Reading mutations in a minibinder against TonB

The target is a bacterial TonB C-terminal domain-containing protein.

Target sequence: MLRHPDIQYFVLLKRVFKTTFDPIGALRAAFTNNQITRGSVETVLGVTLDAKGNLAELFVFKSSGISEYDQETLRTIRASAPFSTPPQKLLDAEGVIRMSWTFTVYL

Starting 73-residue binder: QFKLIKDDKDGNGKSFYSLTIPQDVGLPLYQIKADVYYQKILKAEKKGDKKEAEKYKKKYFETKEKIAEKEAQ

Here is the predicted structure of the unmutated complex.
Amino acid sequence: MLRHPDIQYFVLLKRVFKTTFDPIGALRAAFTNNQITRGSVETVLGVTLDAKGNLAELFVFKSSGISEYDQETLRTIRASAPFSTPPQKLLDAEGVIRMSWTFTVYL
Amino acid sequence: QFKLIKDDKDGNGKSFYSLTIPQDVGLPLYQIKADVYYQKILKAEKKGDKKEAEKYKKKYFETKEKIAEKEAQ
């Protein structure tokens, strides 16, 4: 079971991602090109950090269908690196922390 | 929204943490919509496509109403 200090690591990451994430340009392009057909835009990323907080793996798990939006979510993760050292409890047997981050904008 | 899932859910024996970043972009989004719709009106009128021009005029004014609502808050 995770304790409050372990959860704080994810809160830290969320804060950095929210500060860095700037989807306005991608949304402008999507509206211009008639790509917005639903009430929200959502990308799910797979994100893996090593024991030192370096980005070990990054990929699009589920695309929004809007390439520029997906690319902005990827830029957000890369621009936020290097990350704070993960608490040891969050590391798996391979010494990494595996995460899924969902970026949703409500229109 | 923040949700922690430690156990393996995909059947390949690996655990992961699932997290969300919900974003409400607010007034800047509506300003962008208005700009885009306005440009689409101009393009439709230049082509003589009256049906398309009326379509985007409707969207433009609906968006301007939303902007006015948000600025009054």

All structures and binding outcomes here are computed predictions, not measurements.

Problem: Step 1 mutates the binder with Leu19Gly and Val25Ile. Which is predicted to bind more tightly, this variant or the incumbent (the best design so far)?

Solution: The variant, which becomes the incumbent. Gly19, in the binder's strand, keeps the backbone hydrogen bonds to target Ser100 and Thr102 but loses leucine's contacts with target Phe10, Met99 and Trp101. In the following loop, Ile25 meets target Ile24 and Val105, as valine did. These contacts do not readily explain the gain.

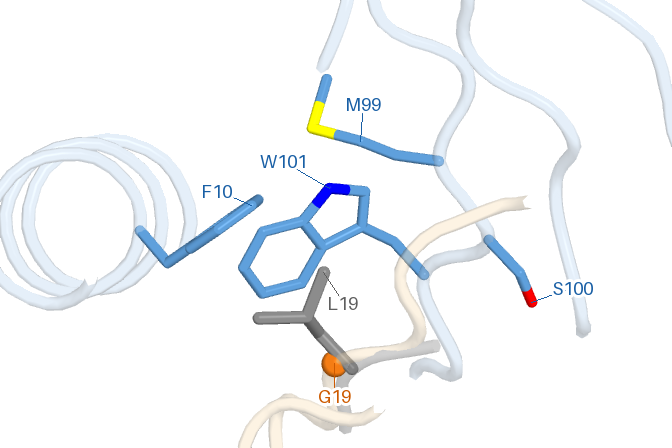
Leu19Gly beside target Phe10, Met99, Ser100 and Trp101, with the old side chain gray, the new one orange and the target blue. Throughout, dashed lines are the polar contacts of just the one model drawn; only those that persist from model to model count as bonds in the text.

Problem: In step 2, how is the Ser15Tyr, Gly19Arg variant predicted to fare?

Solution: Worse. Binder Ser15, in a loop, only grazes target Arg98, and Gly19 binds through its backbone. With both side chains enlarged, no reliable complex emerges, so the cause is unclear.

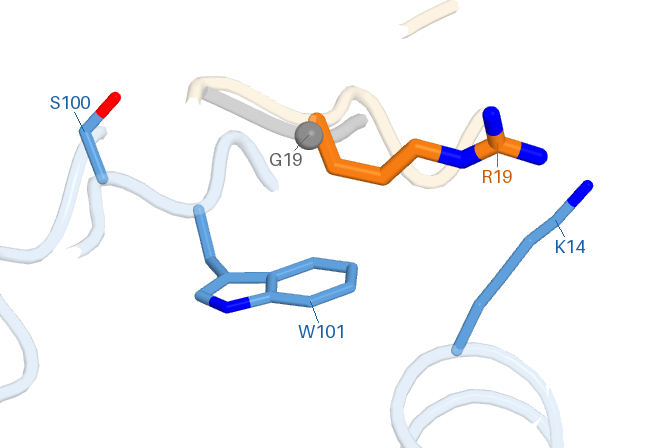
Gly19Arg with target Lys14, Ser100 and Trp101.

Problem: Consider Tyr17Val with Ser18Val in step 3. Do they raise, lower or preserve predicted binding?

Solution: They lower it. In the binder's strand, Tyr17 reaches target Leu2, Phe10, Leu90 and Ile97. Valine reaches only Phe10 and also loses the backbone bond to target Arg98. Binder residue 18 brushes target Ser100 either way, so losing the ring is the likelier cause.

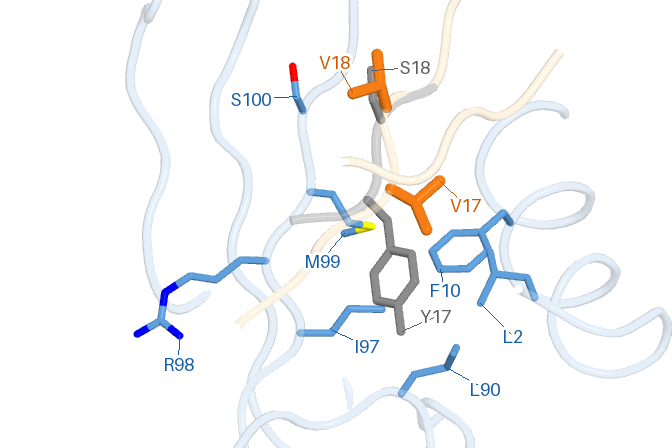
Tyr17Val and Ser18Val near target Leu2, Phe10, Leu90, Ile97 and Ser100.

Problem: Might step 4, with Lys14Met, Ile21Gln and Lys40Ile, be expected to bind more poorly?

Solution: Yes, far more poorly, with no trustworthy pose. Binder Lys14 lies by the like-charged target Arg98, and binder Lys40 bonds to target Thr32's backbone. Binder Ile21 nestles among target Lys14, Phe17, Lys18, Trp101 and Phe103, a largely greasy site that probably suits glutamine poorly.

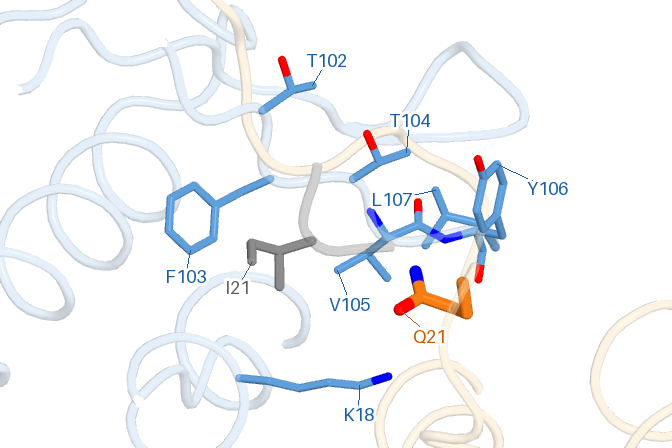
Ile21Gln laid onto the earlier pose, near target Lys18, Thr102, Phe103 and Thr104.

Problem: State whether step 5, Phe2Val with Gly19Lys and Asp35Ala, is favourable for predicted binding.

Solution: Strongly unfavourable, and the placement is uncertain. The step shrinks binder Phe2, which touches target Phe10, Lys14 and Trp101, adds charge at strand position 19, and removes binder Asp35's salt bridge to target Arg28. Any of these could matter.

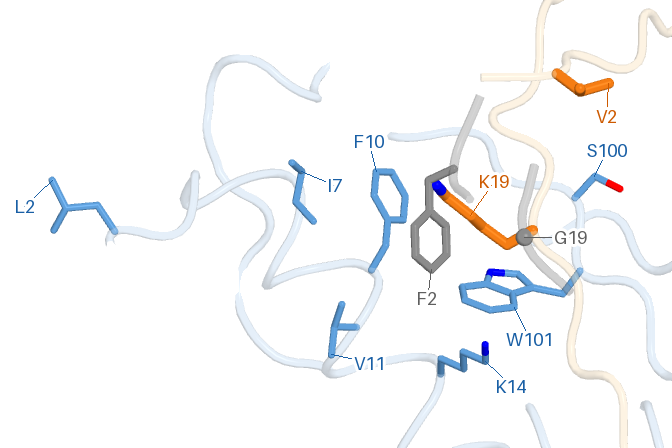
Gly19Lys and Phe2Val near target Phe10, Lys14, Ser100 and Trp101.

Problem: Choose a label for the predicted effect of step 6, Asp7Tyr, Phe16Met and Ile25Asn: beneficial, detrimental or neutral.

Solution: Highly detrimental, leaving no dependable pose. Among these binder loop residues, Asp7 skims target Phe61, while Phe16 rests against target Arg98, Met99 and Ser100. Ile25 meets the nonpolar target Ile24 and Val105, plausibly poor company for asparagine.

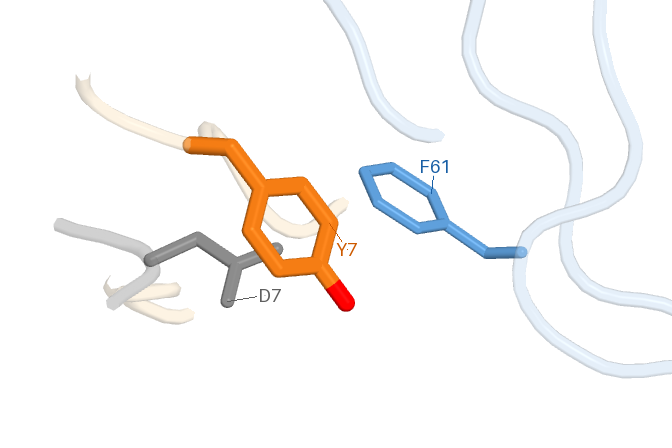
Asp7Tyr laid onto the earlier pose, beside target Phe61.

Problem: Step 7 introduces Tyr17Phe, Ile21Ala and Lys33Leu. Is the variant or the incumbent predicted to bind more tightly?

Solution: The incumbent, by far, and the variant's pose is unresolved. Binder residue 17 keeps its ring, and helix residue 33, next to target Phe31, loses its charge. Alanine at binder position 21 probably leaves the aromatic site underfilled, though it is not tested alone.

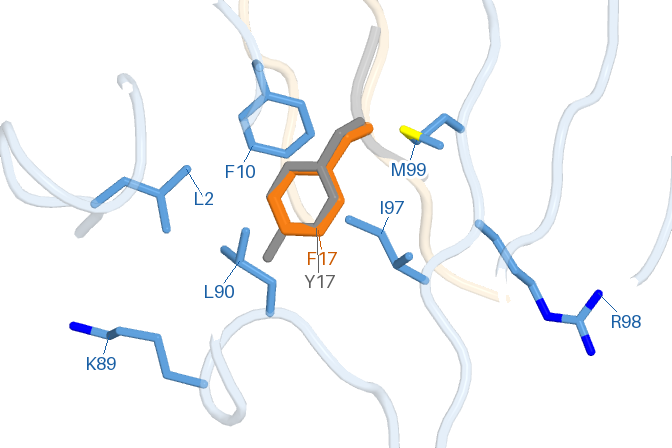
Tyr17Phe with target Leu2, Phe10, Leu90 and Ile97.

Problem: How should step 8, with Tyr17Asp, Ser18Lys and Ile21Ser, fare in predicted binding?

Solution: Much worse, again without a credible complex. Binder position 18 has little contact to lose. Tyr17 and Ile21, however, both give way to small polar residues, which probably strips the binder's strand of its main hydrophobic anchors.

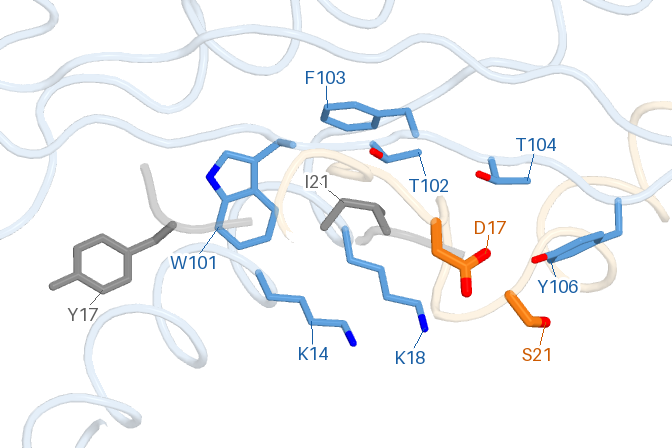
Ile21Ser and Tyr17Asp laid onto the earlier pose, near target Lys18, Trp101 and Phe103.

Problem: Consider step 9: Ser15Tyr, Gly19Arg and Pro28Lys. What happens to predicted binding?

Solution: It rises greatly, giving a new incumbent. Binder Arg19 keeps its backbone bonds and lies against target Phe10 and Trp101, rings that suit its long, cationic side chain. Binder Tyr15 only grazes target Arg98. Binder Lys28 leans on target Ile24, which proline hardly reached, and binder Ile25 gains a backbone bond to target Tyr106.

Only Pro28Lys separates this variant from step 2, so it makes the difference in this background. Replacing proline may let the start of the binder's helix settle against the target.

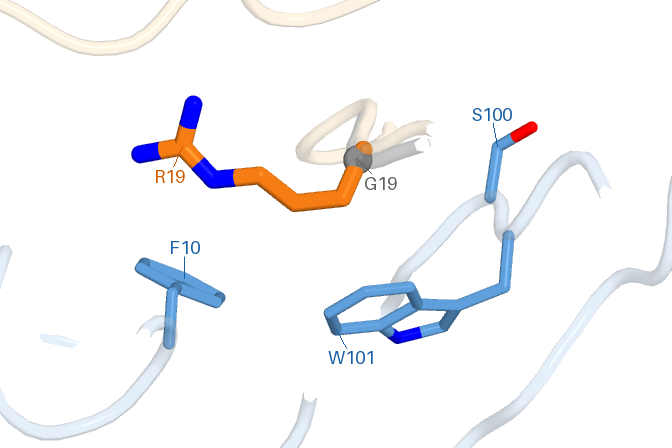
Gly19Arg with target Phe10, Ser100 and Trp101.

Problem: Might Ile25Leu with Tyr30Met, in step 10, be expected to weaken binding?

Solution: Yes, greatly. Binder Leu25 still meets target Ile24 and Val105 but loses target Pro23, and binder residues 25 and 26 both lose backbone bonds to target Tyr106. In the helix, Met30 drops tyrosine's contact with target Phe31. Side-chain shape may matter as much as greasiness here.

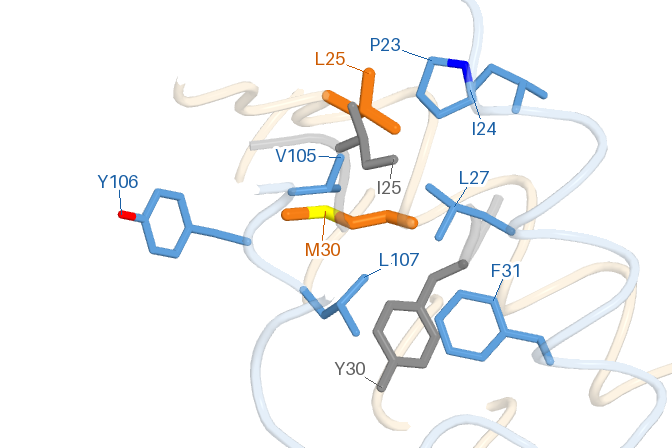
Ile25Leu and Tyr30Met near target Pro23, Ile24, Phe31, Val105 and Tyr106.

Problem: State whether step 11, Phe16Asn, Ile21Ser and Tyr37Gln, is predicted to be favourable.

Solution: Very unfavourable, and the binder shifts. Its Ser21 touches target Val105, having left the aromatic site and lost the backbone bonds to target Thr102 and Thr104. Binder Asn16 trades nonpolar contacts for a hydrogen bond to target Ser100, while Gln37 loses tyrosine's bond to target Asn34. Ile21 may help hold the strand in register.

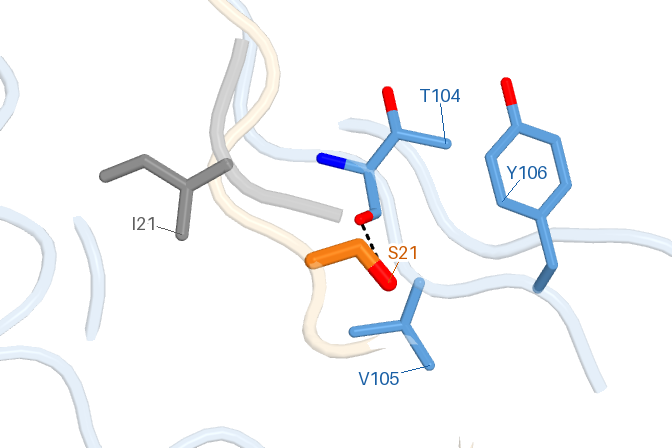
Ile21Ser near target Thr104, Val105 and Tyr106, with the old binder laid onto the new pose.

Problem: Label the predicted effect of step 12, Ile21Asp, Asp24Gly and Lys28Leu: beneficial, detrimental or neutral.

Solution: Severely detrimental, with no reliable placement. Burying a charge at binder position 21 is probably costly. The step also removes the binder side chain that meets target Tyr106 and replaces the lysine against target Ile24, so the blame cannot be divided.

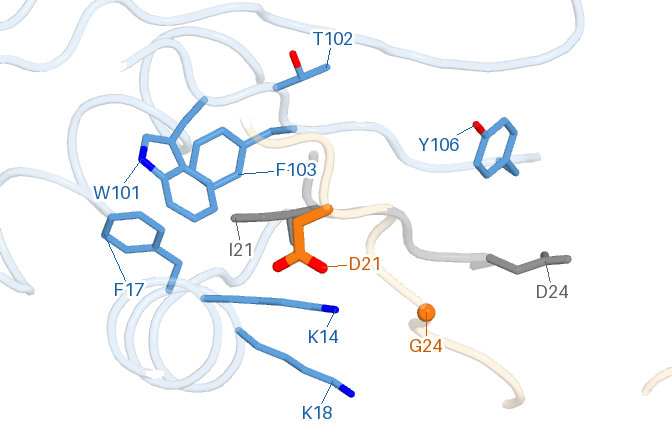
Ile21Asp and Asp24Gly near target Phe17, Trp101, Phe103 and Tyr106.

Problem: Step 13 makes Ile25Gln and Tyr37Phe. Which design is expected to bind more tightly?

Solution: The incumbent, by a wide margin; the variant's pose is uncertain. Binder Gln25 brings a polar group to the position facing target Pro23, Ile24 and Val105. Binder Phe37 lacks the hydroxyl for bonding to target Asn34. Both plausibly hurt.

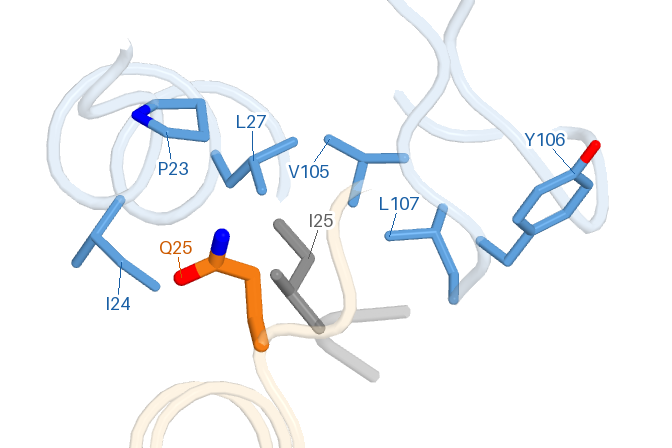
Ile25Gln with target Pro23, Ile24, Val105 and Tyr106.

Problem: How is step 14, with Asp7Asn, Phe16Arg and Pro22Ser, predicted to fare?

Solution: Better, and it becomes the incumbent. Binder Arg16 gives up phenylalanine's contacts with target Phe61, Arg98 and Met99, and takes over Tyr17's backbone bond to target Arg98. Binder Tyr15 now lies against target Phe59 and Phe61 and hydrogen-bonds to target Glu57. Binder Ser22 meets target Thr104, while Asn7 makes no lasting contact. The rearranged loop may explain the gain, but no mutation is isolated.

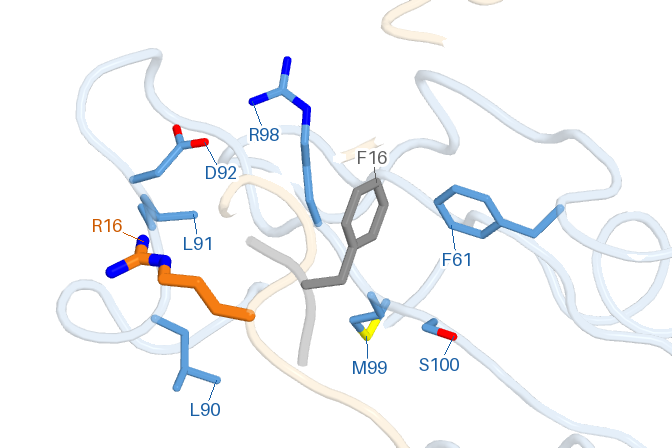
Phe16Arg near target Phe61, Arg98, Met99 and Ser100.

Problem: Consider Tyr15Leu, Arg16Met and Ile32Phe in step 15. Do they raise, lower or preserve predicted binding?

Solution: They lower it. Binder Leu15 merely brushes target Arg98, losing tyrosine's aromatic contacts and its bond to target Glu57. Binder Met16 picks up target Phe61, Arg98 and Met99, apparently without compensating. Helix residue 32 touches target Arg28 either way.

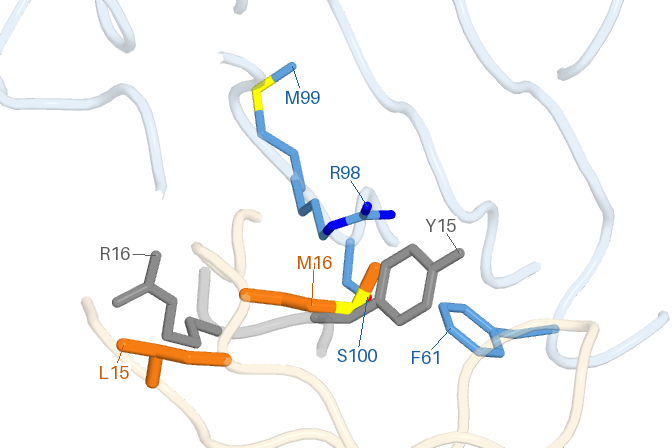
Tyr15Leu and Arg16Met near target Phe61, Arg98 and Met99, with the old binder laid onto the new pose.

Problem: Might step 16, Asp24Lys with Leu29Phe, be expected to bind more poorly?

Solution: Yes. Binder residue 24 still meets target Tyr106. In the helix, Phe29 keeps target Phe31 but exchanges target Ile24 and Leu27 for Ile36 and Leu107, while binder Ile25 loses target Pro23 and Ile24. The bulkier ring may disturb the neighbouring fit.

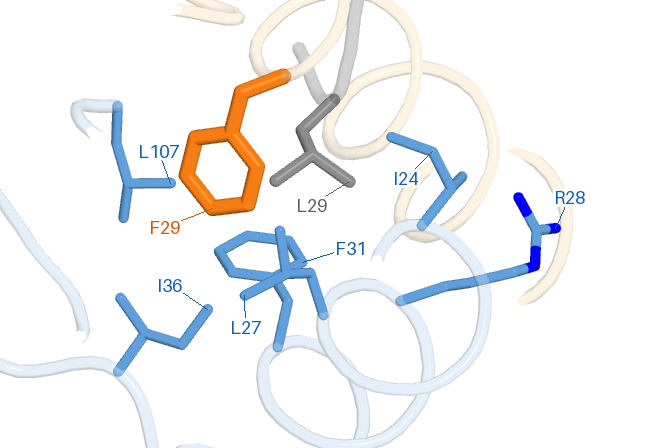
Leu29Phe among target Ile24, Leu27, Phe31, Ile36 and Leu107.

Problem: State whether step 17, Phe2Trp, Arg16Gln and Tyr30Ala, is favourable for predicted binding.

Solution: Strongly unfavourable. Binder Trp2 loses phenylalanine's contact with target Leu55, Gln16 loses the backbone bond to target Arg98, and Ala30 no longer reaches target Phe31. Losses spread across the interface probably add up.

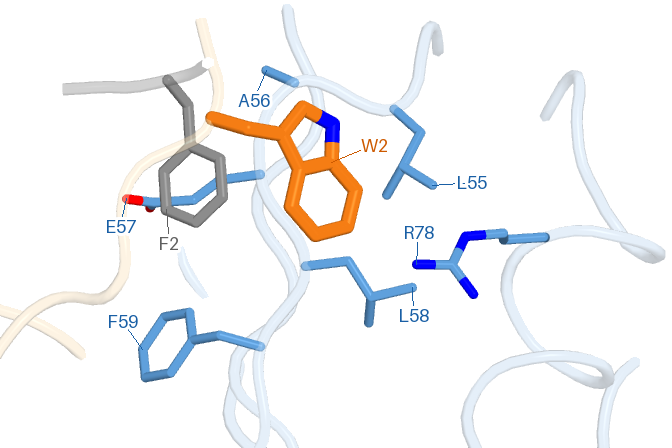
Phe2Trp near target Leu55, Glu57 and Phe59, with the old binder laid onto the new pose.

The best design overall comes from step 14. It carries Asp7Asn, Ser15Tyr, Phe16Arg, Leu19Arg, Pro22Ser, Val25Ile and Pro28Lys, has a confidently modelled interface, and is predicted to bind far better than the start.

Final sequence: QFKLIKNDKDGNGKYRYSRTISQDIGLKLYQIKADVYYQKILKAEKKGDKKEAEKYKKKYFETKEKIAEKEAQ

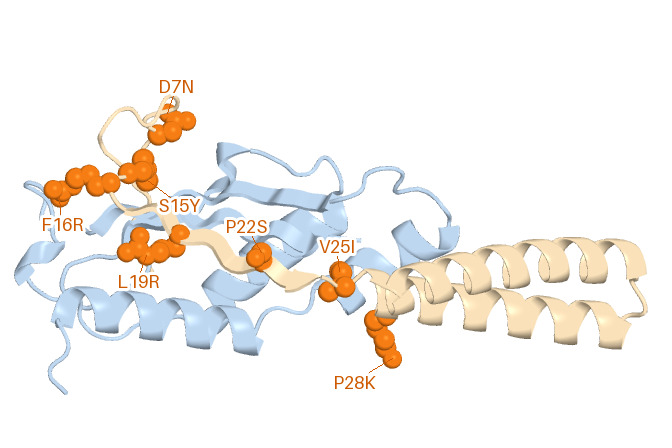
The final complex, with the target pale blue, the binder pale orange and side chains that differ from the start as orange spheres.

The predictions favour a binder strand that pairs with the target's backbone from Arg98 to Tyr106. Along it, they favour binder Tyr17 against target Phe10, Leu90 and Ile97, and binder Ile21 among target Phe17, Trp101 and Phe103. Binder Arg19 suits target Phe10 and Trp101, though it succeeds only alongside Pro28Lys.

At one end of the strand, binder Tyr15, with Arg16 beside it, offers a ring and a hydroxyl to target Phe59, Phe61 and Glu57. At the other, the predictions favour branched, nonpolar Ile25 by target Pro23, Ile24 and Val105. The binder's helix follows, with Lys28 and Leu29 against target Ile24, Tyr30 against target Phe31, and Tyr37 bonding to target Asn34.

The predictions disfavour small or polar residues at binder positions 17 and 21, leucine or polar residues at 25, extra bulk at 29, and loss of the tyrosines at 15, 30 and 37. Because these mutations all come in groups, each preference is an inference, best supported at position 21.